# Side-chain preferences of a minibinder on a Flavobacterium histidine kinase

The surface that the binder covers is a long, mostly helical face of a histidine kinase from Flavobacterium, whose sequence here may represent a single domain. Phenylalanines cluster at one end, aliphatic side chains run through the middle, and polar and acidic residues line the edges. The binder, a 69-residue miniprotein, lays two helices and their connecting loop along this face. All structures and effects on binding described here are inferred by computation, not observed in experiments.

Target sequence: MITMGLFGKKEKKIFKEFSKKSVEYLTDINKDTDELLEELQESYSENRFAIPEFMNLIESIKAKISFEESEKLEELSKKIVQIKKCAKKSVSAVAELSRNQRKTTREAIREFNEFVES

Starting binder sequence: NDDDSSSEASLFVYKMFMRYILPGKRRDVAIEIAKIQQGGDNSEESMKRQQALVAELKRLTAEFQAAMQ

Backbone model:
Amino acid sequence: MITMGLFGKKEKKIFKEFSKKSVEYLTDINKDTDELLEELQESYSENRFAIPEFMNLIESIKAKISFEESEKLEELSKKIVQIKKCAKKSVSAVAELSRNQRKTTREAIREFNEFVES
Amino acid sequence: NDDDSSSEASLFVYKMFMRYILPGKRRDVAIEIAKIQQGGDNSEESMKRQQALVAELKRLTAEFQAAMQ
């Protein structure tokens, strides 16, 4: 921990203002990140139930379509699974970011407040 | 003044700078991920871009952790 006693009066004033603005900025960043996470989770949730219904439909018509059509549907099914996996990874990454960011921000704010009060 | 005092202040300023800049960069990457997902572009190029953005989030987090050592 760095104390304010190591700086002159002008430098102490500048660092106090920087610390106050930094706390406000980090708090805003946490709020923005949580809002983004909620949007991503909502979008992902809206899409995940349609995929099983689509796959069930494909299976129900297999006997009524050509082998070539069946192969094309299998390829599209693989792409749909990839889209779902990609979306899930994105949501998970932002969720991990949100948890990490809240922890480190709390630690940084404590250090900023200790610096200002010293 | 003491060399230890100057080095301590320099380290503090660097840590404050990194704590200020990196969270904003990570948020900006998260915004880009959200734009792609909400835009509905499901091309392979879009999926590769999302994967690259996720990797960038992890890289920025590692950069932040290294800087705080």

Each design introduces one or more mutations into the best design so far and is compared with it.

## The central helix contacts and the connecting loop

The first design changes binder Arg26 to Trp. In the first helix, the arginine rests against target Leu97 and forms a hydrogen bond with Asn100. The variant scores below the starting design and is set aside. The model cannot place it reliably on the target; a bulky, rigid ring may be a poor match for this partly polar site.

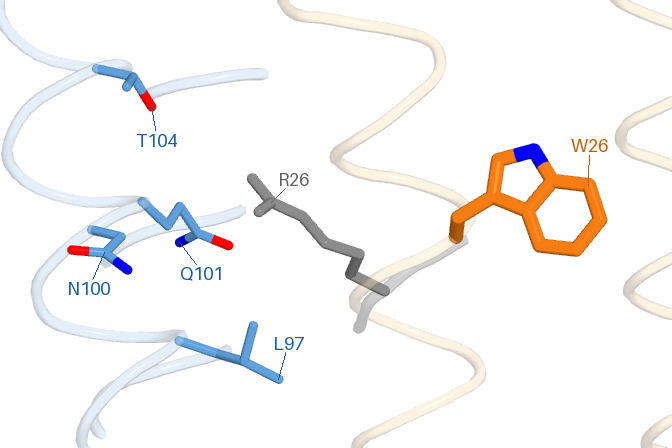
Arg26 to Trp, with the old side chain in gray, the new one in orange, and target Leu97, Asn100, Gln101 and Thr104 in blue. Dashes in these pictures mark polar contacts in a single prediction; the text counts only contacts that most of the models share.

In the binder's loop, Asn42 to Arg replaces a residue that lies against target Ile83. This design is predicted to bind more weakly, so asparagine stays. No dependable bound arrangement emerges, though a long, charged side chain plausibly sits badly beside isoleucine.

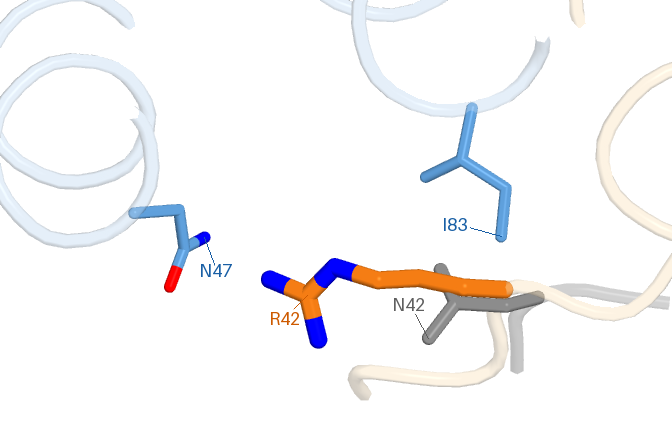
Asn42 to Arg, overlaid on the earlier design's pose, near target Asn47 and Ile83.

Lys25 to Leu alters a first-helix residue with no persistent target contact. The design comes out behind in the prediction and is dropped. Its placement is uncertain, and the contacts do not explain the loss.

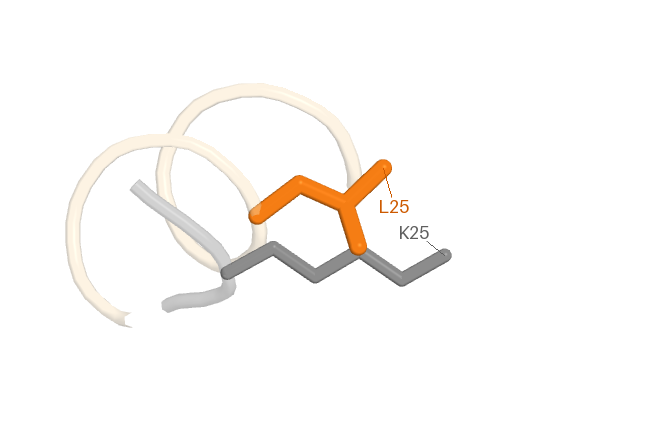
Lys25 to Leu, with no target residue near enough to be drawn.

Arg26 to Thr shortens the side chain that reaches target Leu97 and Asn100. It scores above the start and becomes the best design so far. Threonine lies against target Gln101, which also gains a hydrogen bond to the backbone of binder Pro23. In the second helix, Lys58 meets target Leu97 and Phe64 meets target Thr105, while some packing on target Cys86 and Ala93 is lost. In this sequence context, the smaller residue may let the binder settle closer around Gln101.

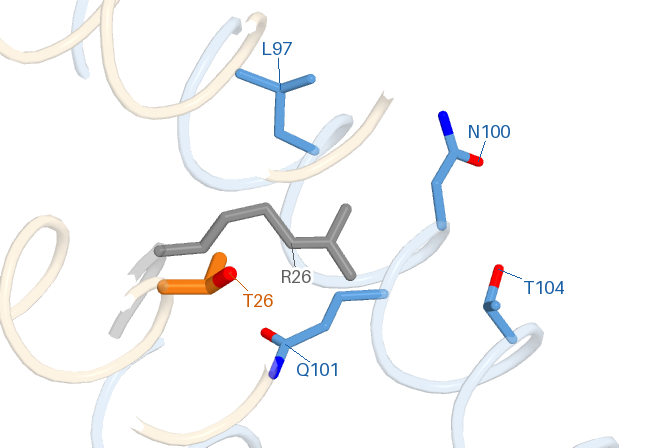
Arg26 to Thr beside target Leu97, Asn100, Gln101 and Thr104.

## The edges of the interface

The next design combines Ser5 to Glu, Gln50 to Met and Gln65 to Leu. The original residues only graze the target, Ser5 at Leu6, Gln50 at Ser90, and Gln65 at Asn100 and Thr104. By the model, the combination is far less likely to bind, and it is discarded. With no reliable structure of the complex, the loss cannot be traced to any one mutation.

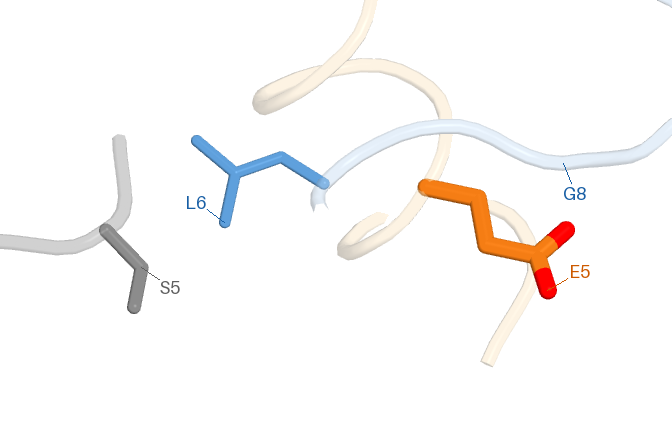
Ser5 to Glu, overlaid on the earlier design's pose, near target Leu6 and Gly8.

Ser5 to Asp comes with Gln37 to Met and Met47 to Glu. Binder Ser5 brushes target Leu6, Gln37 lightly meets target Leu40, Ala87, Ser90 and Val91, and Met47 rests on target Cys86. The design scores far below the best so far and is also discarded. Its position on the target is unresolved. Putting a charge in place of methionine's nonpolar contact could be costly, but that mutation is not tested alone.

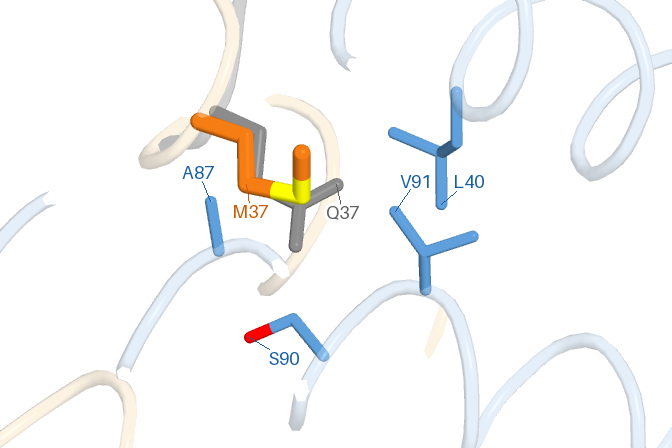
Gln37 to Met among target Leu40, Ala87, Ser90 and Val91.

## The aromatic patch and neighboring sites

Tyr20 to Val removes a first-helix ring that contacts target Phe18, Ser22 and Tyr25. The variant is predicted to bind more tightly and is carried forward. Valine keeps target Phe18 and Tyr25 as partners and reaches Phe112, while binder Phe17 also comes against Phe18. A compact hydrophobic group probably fits among the target's rings more easily than another large ring does.

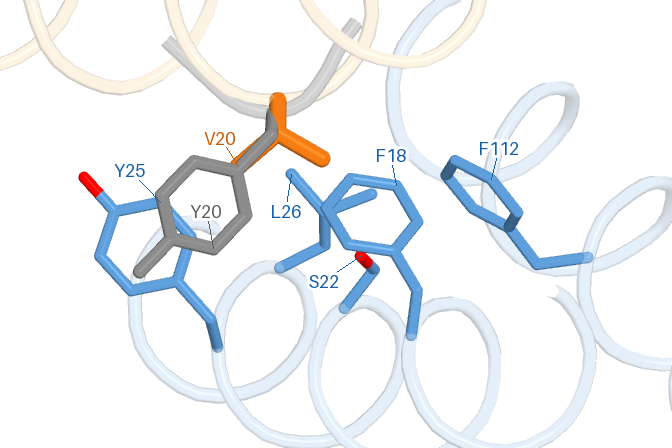
Tyr20 to Val among target Phe18, Ser22, Tyr25, Leu26 and Phe112.

With Val20 in place, Thr26 to Arg restores the starting residue where threonine touches target Gln101. The reversal comes out behind in the prediction, so threonine is retained. Arginine lies along target Leu97 and hydrogen-bonds to Asn100 and Gln101, but binder Val20 loses target Phe18 and Phe112, and binder Lys58 loses Leu97. These losses may outweigh the hydrogen bonds and the packing gained elsewhere.

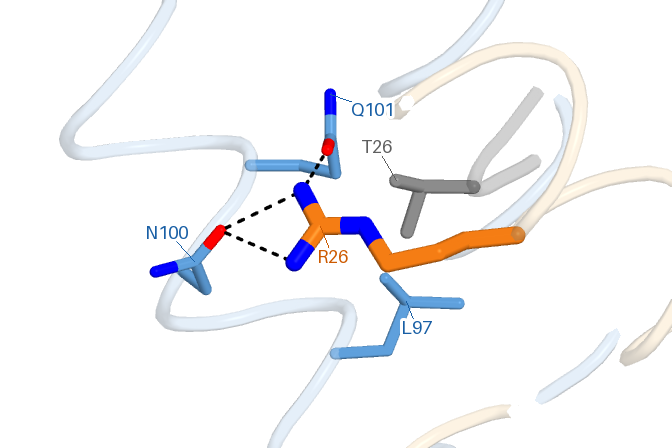
Thr26 to Arg beside target Leu97, Asn100 and Gln101.

Another design joins Glu8 to Phe, Gly24 to Ala and Asn42 to Tyr. Beforehand, Glu8 contacts target Leu6, Gly24 skims target Tyr25 and Ile29, and Asn42 contacts target Ile83. The design is predicted to bind much worse and is not kept. Yet Phe8 covers target Ile2 and Leu6, Ala24 meets Tyr25, and Tyr42 remains on Ile83. The contacts do not account for the result, which cautions against equating more packing with a better design.

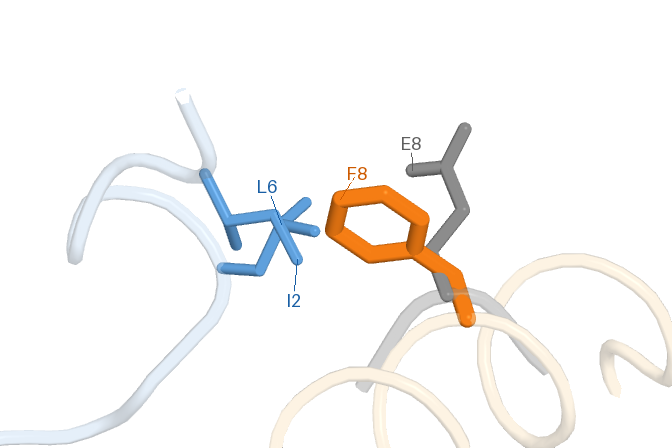
Glu8 to Phe near target Ile2 and Leu6.

## The polar flank and the aliphatic stretch

Pro23 to Ser, Thr26 to Arg and Phe64 to Leu are made together. Proline rests on target Leu26, threonine on Gln101, and the second-helix phenylalanine on Gln101, Thr104, Thr105 and Ala108. The combination scores above the best design so far and replaces it. Ser23 makes only light contacts, Leu64 keeps target Thr104, and Arg26 lies on target Leu97 while hydrogen-bonding to Asn100 and Thr104. Since arginine alone is unfavorable in the same background, the accompanying mutations evidently matter. Removing proline may relax the helix, and the smaller leucine may leave room for arginine, but their effects are not separated.

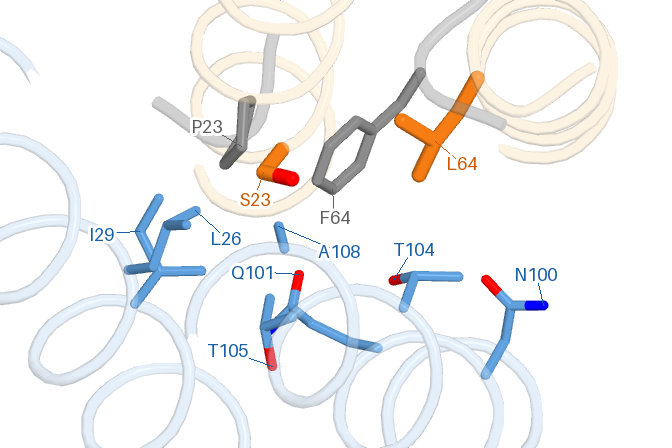
Pro23 to Ser and Phe64 to Leu near target Leu26, Ile29, Gln101, Thr104 and Thr105.

Along the first helix, the next design makes Phe17 to Ile, Ile31 to Ala and Ala34 to Val, at positions touching target Phe18, Leu36 and Leu40, respectively. It comes out ahead in the prediction, and all three mutations are carried forward. Each position keeps its partner, and Val34 also reaches Leu36. Binder Arg27, Ala30 and Ile33 gain contacts with target Leu36, Val94 and Leu40, in that order. Shifting bulk from position 31 to 34 may seat the helix more snugly against the leucines, although no single mutation can be credited.

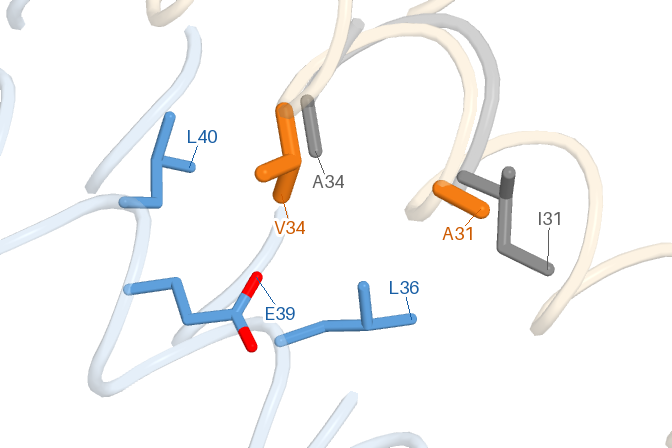
Ala34 to Val and Ile31 to Ala facing target Leu36, Glu39 and Leu40.

## Contacts along both binder helices

Ala9 to Gly is combined with Gln51 to Asn and Gln65 to Arg. Ala9 sits against target Leu6 and Phe7, Gln51 against target Cys86, and Gln65 has no regular partner. Predicted binding is essentially unchanged, and the mutations are not adopted. Neither Gly9 nor Arg65 holds a contact, and Asn51 only brushes target Cys86 and Lys89. The lost packing may contribute little, unless the mutations offset one another.

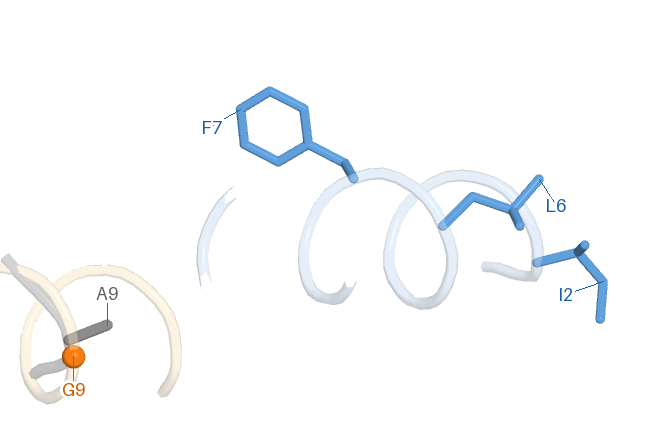
Ala9 to Gly near target Ile2, Leu6 and Phe7.

Arg19 to Ile replaces a binder residue that touches target Ala108 and forms a salt bridge with Glu111. The design scores about level with the best so far, which stays in place. Isoleucine just grazes target Thr104 and Ala108, but binder Lys15 now pairs with Glu111. This charge, one helical turn away, may compensate for the arginine.

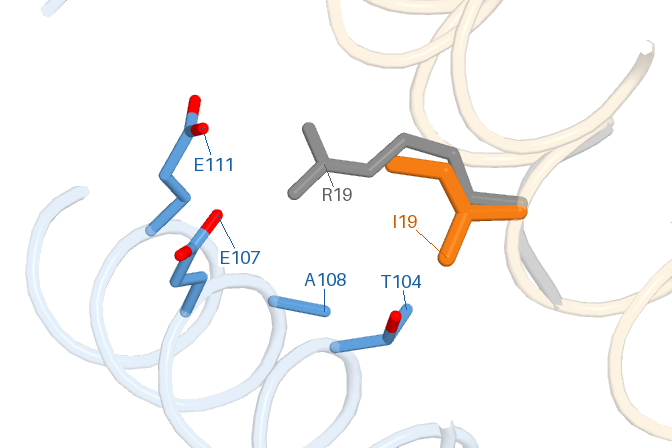
Arg19 to Ile beside target Thr104, Glu107, Ala108 and Glu111.

The following design carries Arg26 to Lys, Ala30 to Ser and Met47 to Gln. At this stage Arg26 contacts target Leu97 and hydrogen-bonds to Asn100, Gln101 and Thr104. Ala30 meets target Val94, and Met47 lies across target Gln82, Ile83 and Cys86. The variant is predicted to bind far more weakly and is rejected. Lysine keeps only the bond to Gln101, serine leaves Val94, and glutamine loses Gln82. Lysine lacks arginine's broad hydrogen-bonding head, and the other mutations put polar groups at nonpolar contacts, so each could contribute.

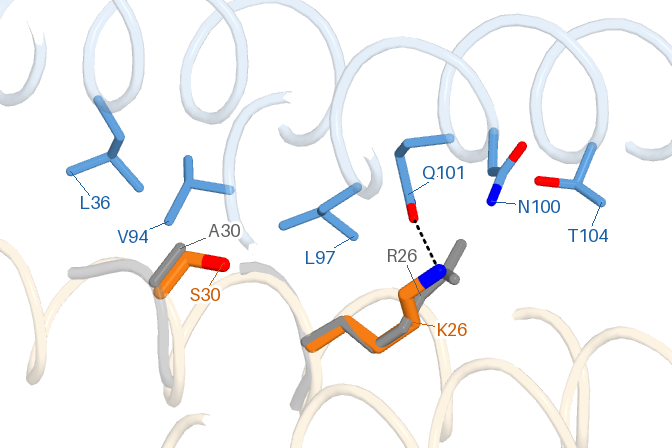
Arg26 to Lys and Ala30 to Ser near target Leu36, Val94, Leu97, Asn100, Gln101 and Thr104.

In the second helix, Gln50 to Thr changes a residue that hydrogen-bonds to target Ser90. The prediction hardly moves, and glutamine is retained. Threonine instead rests on target Cys86, while binder Ile33 and Gln37 come against Ser90, suggesting a roughly even exchange of contacts.

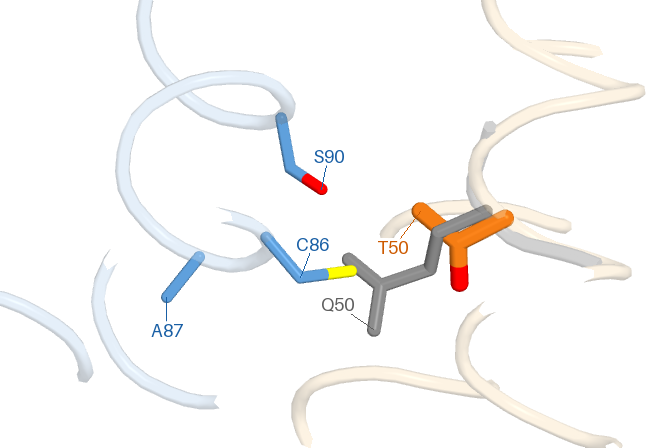
Gln50 to Thr beside target Cys86, Ala87 and Ser90.

Gln37 to Ala trims a binder residue that contacts target Leu40 and Ala87, hydrogen-bonds to the Ala87 backbone, and uses its own backbone to bond to target Ser43. By the model, the variant is about as likely to bind, and it is not taken forward. Alanine touches target Tyr44, which also gains a hydrogen bond from binder Gln50. These new interactions may make up for the old ones.

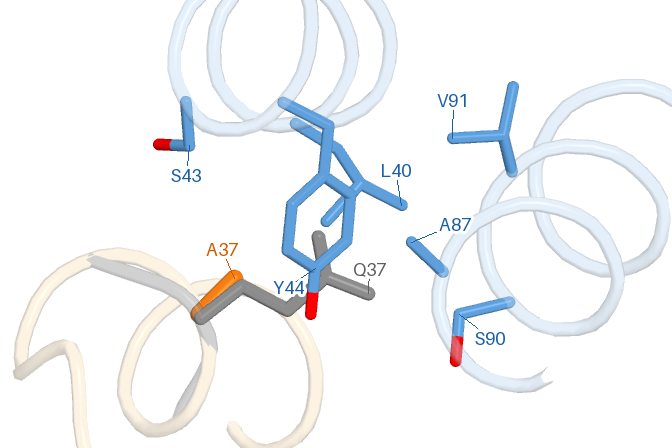
Gln37 to Ala near target Leu40, Ser43, Tyr44 and Ala87.

## The phenylalanine end and the center of the face

Val13 to Met lengthens a binder side chain lying against target Phe7 and Phe15. The design scores about the same, so valine stays. Methionine touches the same rings, which suggests that this site can accommodate a longer nonpolar group without benefiting from it.

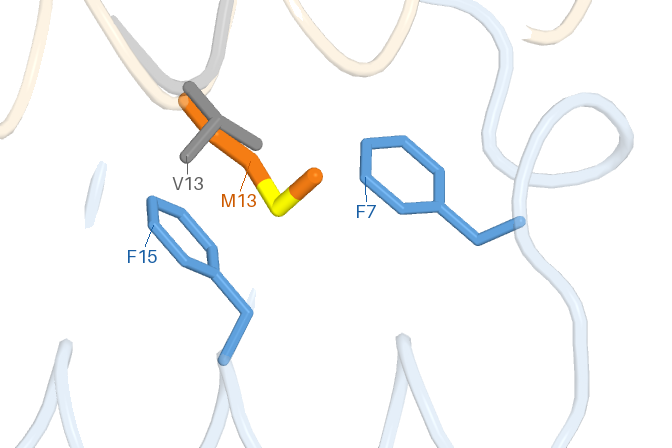
Val13 to Met against target Phe7 and Phe15.

Arg26 to Trp, Arg27 to Phe and Gln65 to Ser are introduced together. Arg26 spans target Leu97, Asn100, Gln101 and Thr104. Arg27 lies along target Ile29 and Leu36 and forms a salt bridge with Asp32, while Gln65 has no lasting contact. The design comes out far behind in the prediction and is dropped. Trp26 meets target Thr33, Leu97, Ser98 and Gln101, Phe27 meets target Asp32, Thr33 and Leu36, and Ser65 remains free. The arginines' hydrogen bonds and salt bridge are gone, and aromatic packing probably cannot replace them, especially beside the charged Asp32.

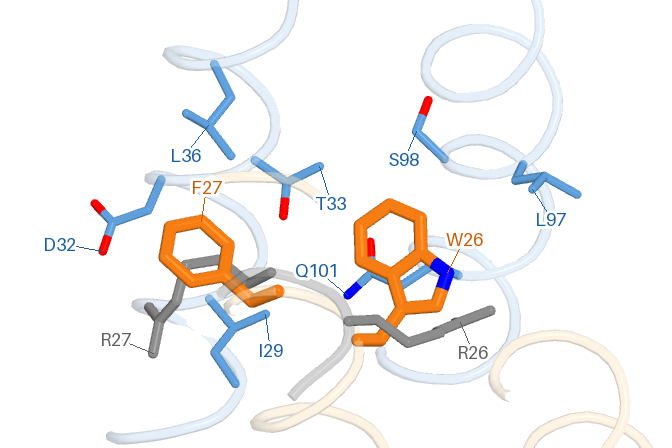
Arg27 to Phe and Arg26 to Trp among target Asp32, Thr33, Leu36, Leu97, Ser98 and Gln101.

Val13 to Ile adds a carbon to the binder side chain facing target Phe7 and Phe15. Predicted binding is comparable, and valine is again retained. Isoleucine keeps the same partners, as methionine does, so nonpolar character seems to suffice across these shapes.

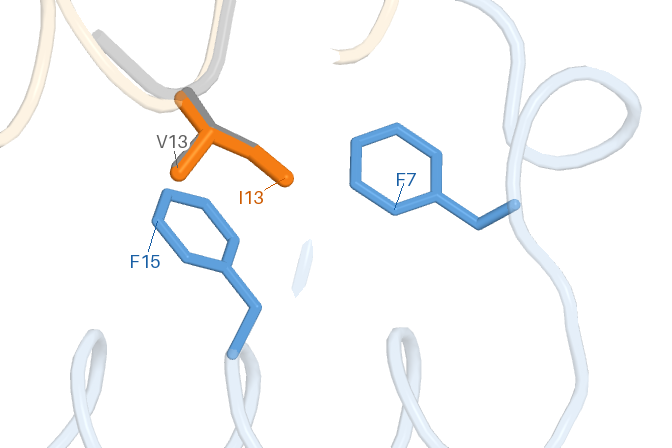
Val13 to Ile against target Phe7 and Phe15.

## The interface as a whole

The best design overall carries Phe17 to Ile, Tyr20 to Val, Pro23 to Ser, Ile31 to Ala, Ala34 to Val and Phe64 to Leu, with position 26 returned to arginine. It is predicted to bind far better than the starting design, and its interface is modelled with confidence.

Final binder sequence: NDDDSSSEASLFVYKMIMRVILSGKRRDVAAEIVKIQQGGDNSEESMKRQQALVAELKRLTAELQAAMQ

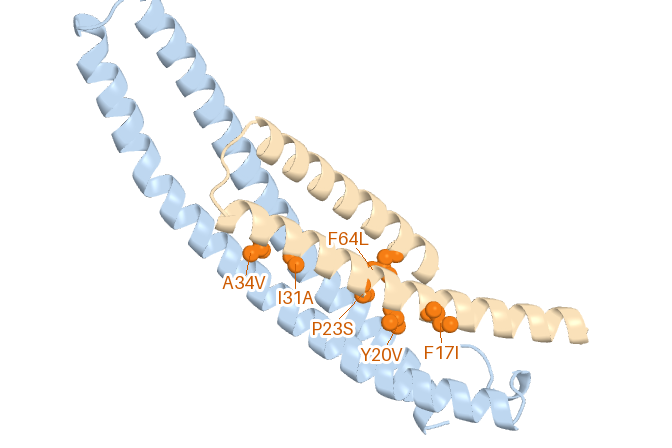
The final complex, with the target in pale blue, the binder in pale orange, and side chains that differ from the start as orange spheres.

The predictions favor a first helix with a largely nonpolar face. Binder Phe12, Val13, Met16, Ile17 and Val20 cover the target's aromatic end, with valine preferred to tyrosine at 20. Ala30, Ala31, Ile33 and Val34 fit against target Leu36, Leu40 and Val94. Loop residue Asn42 and second-helix Met47, Val54, Leu57 and Leu64 follow the target from Ile83 to Thr104.

At the center, the favored design pairs binder Arg27 with target Asp32, and binder Arg26 with target Asn100, Gln101 and Thr104. Arginine at 26 is favored as part of a set with Ser23 and Leu64, whereas threonine scores above it alongside Pro23 and Phe64. Binder positions 13, 19, 37 and 50 each tolerate the single mutations tried.

The predictions argue against tryptophan at 26, arginine at 42 and leucine at 25. Less directly, because the evidence comes from combined mutations, they also disfavor lysine at 26, an aromatic ring at 27, and polar replacements at the nonpolar positions 30 and 47.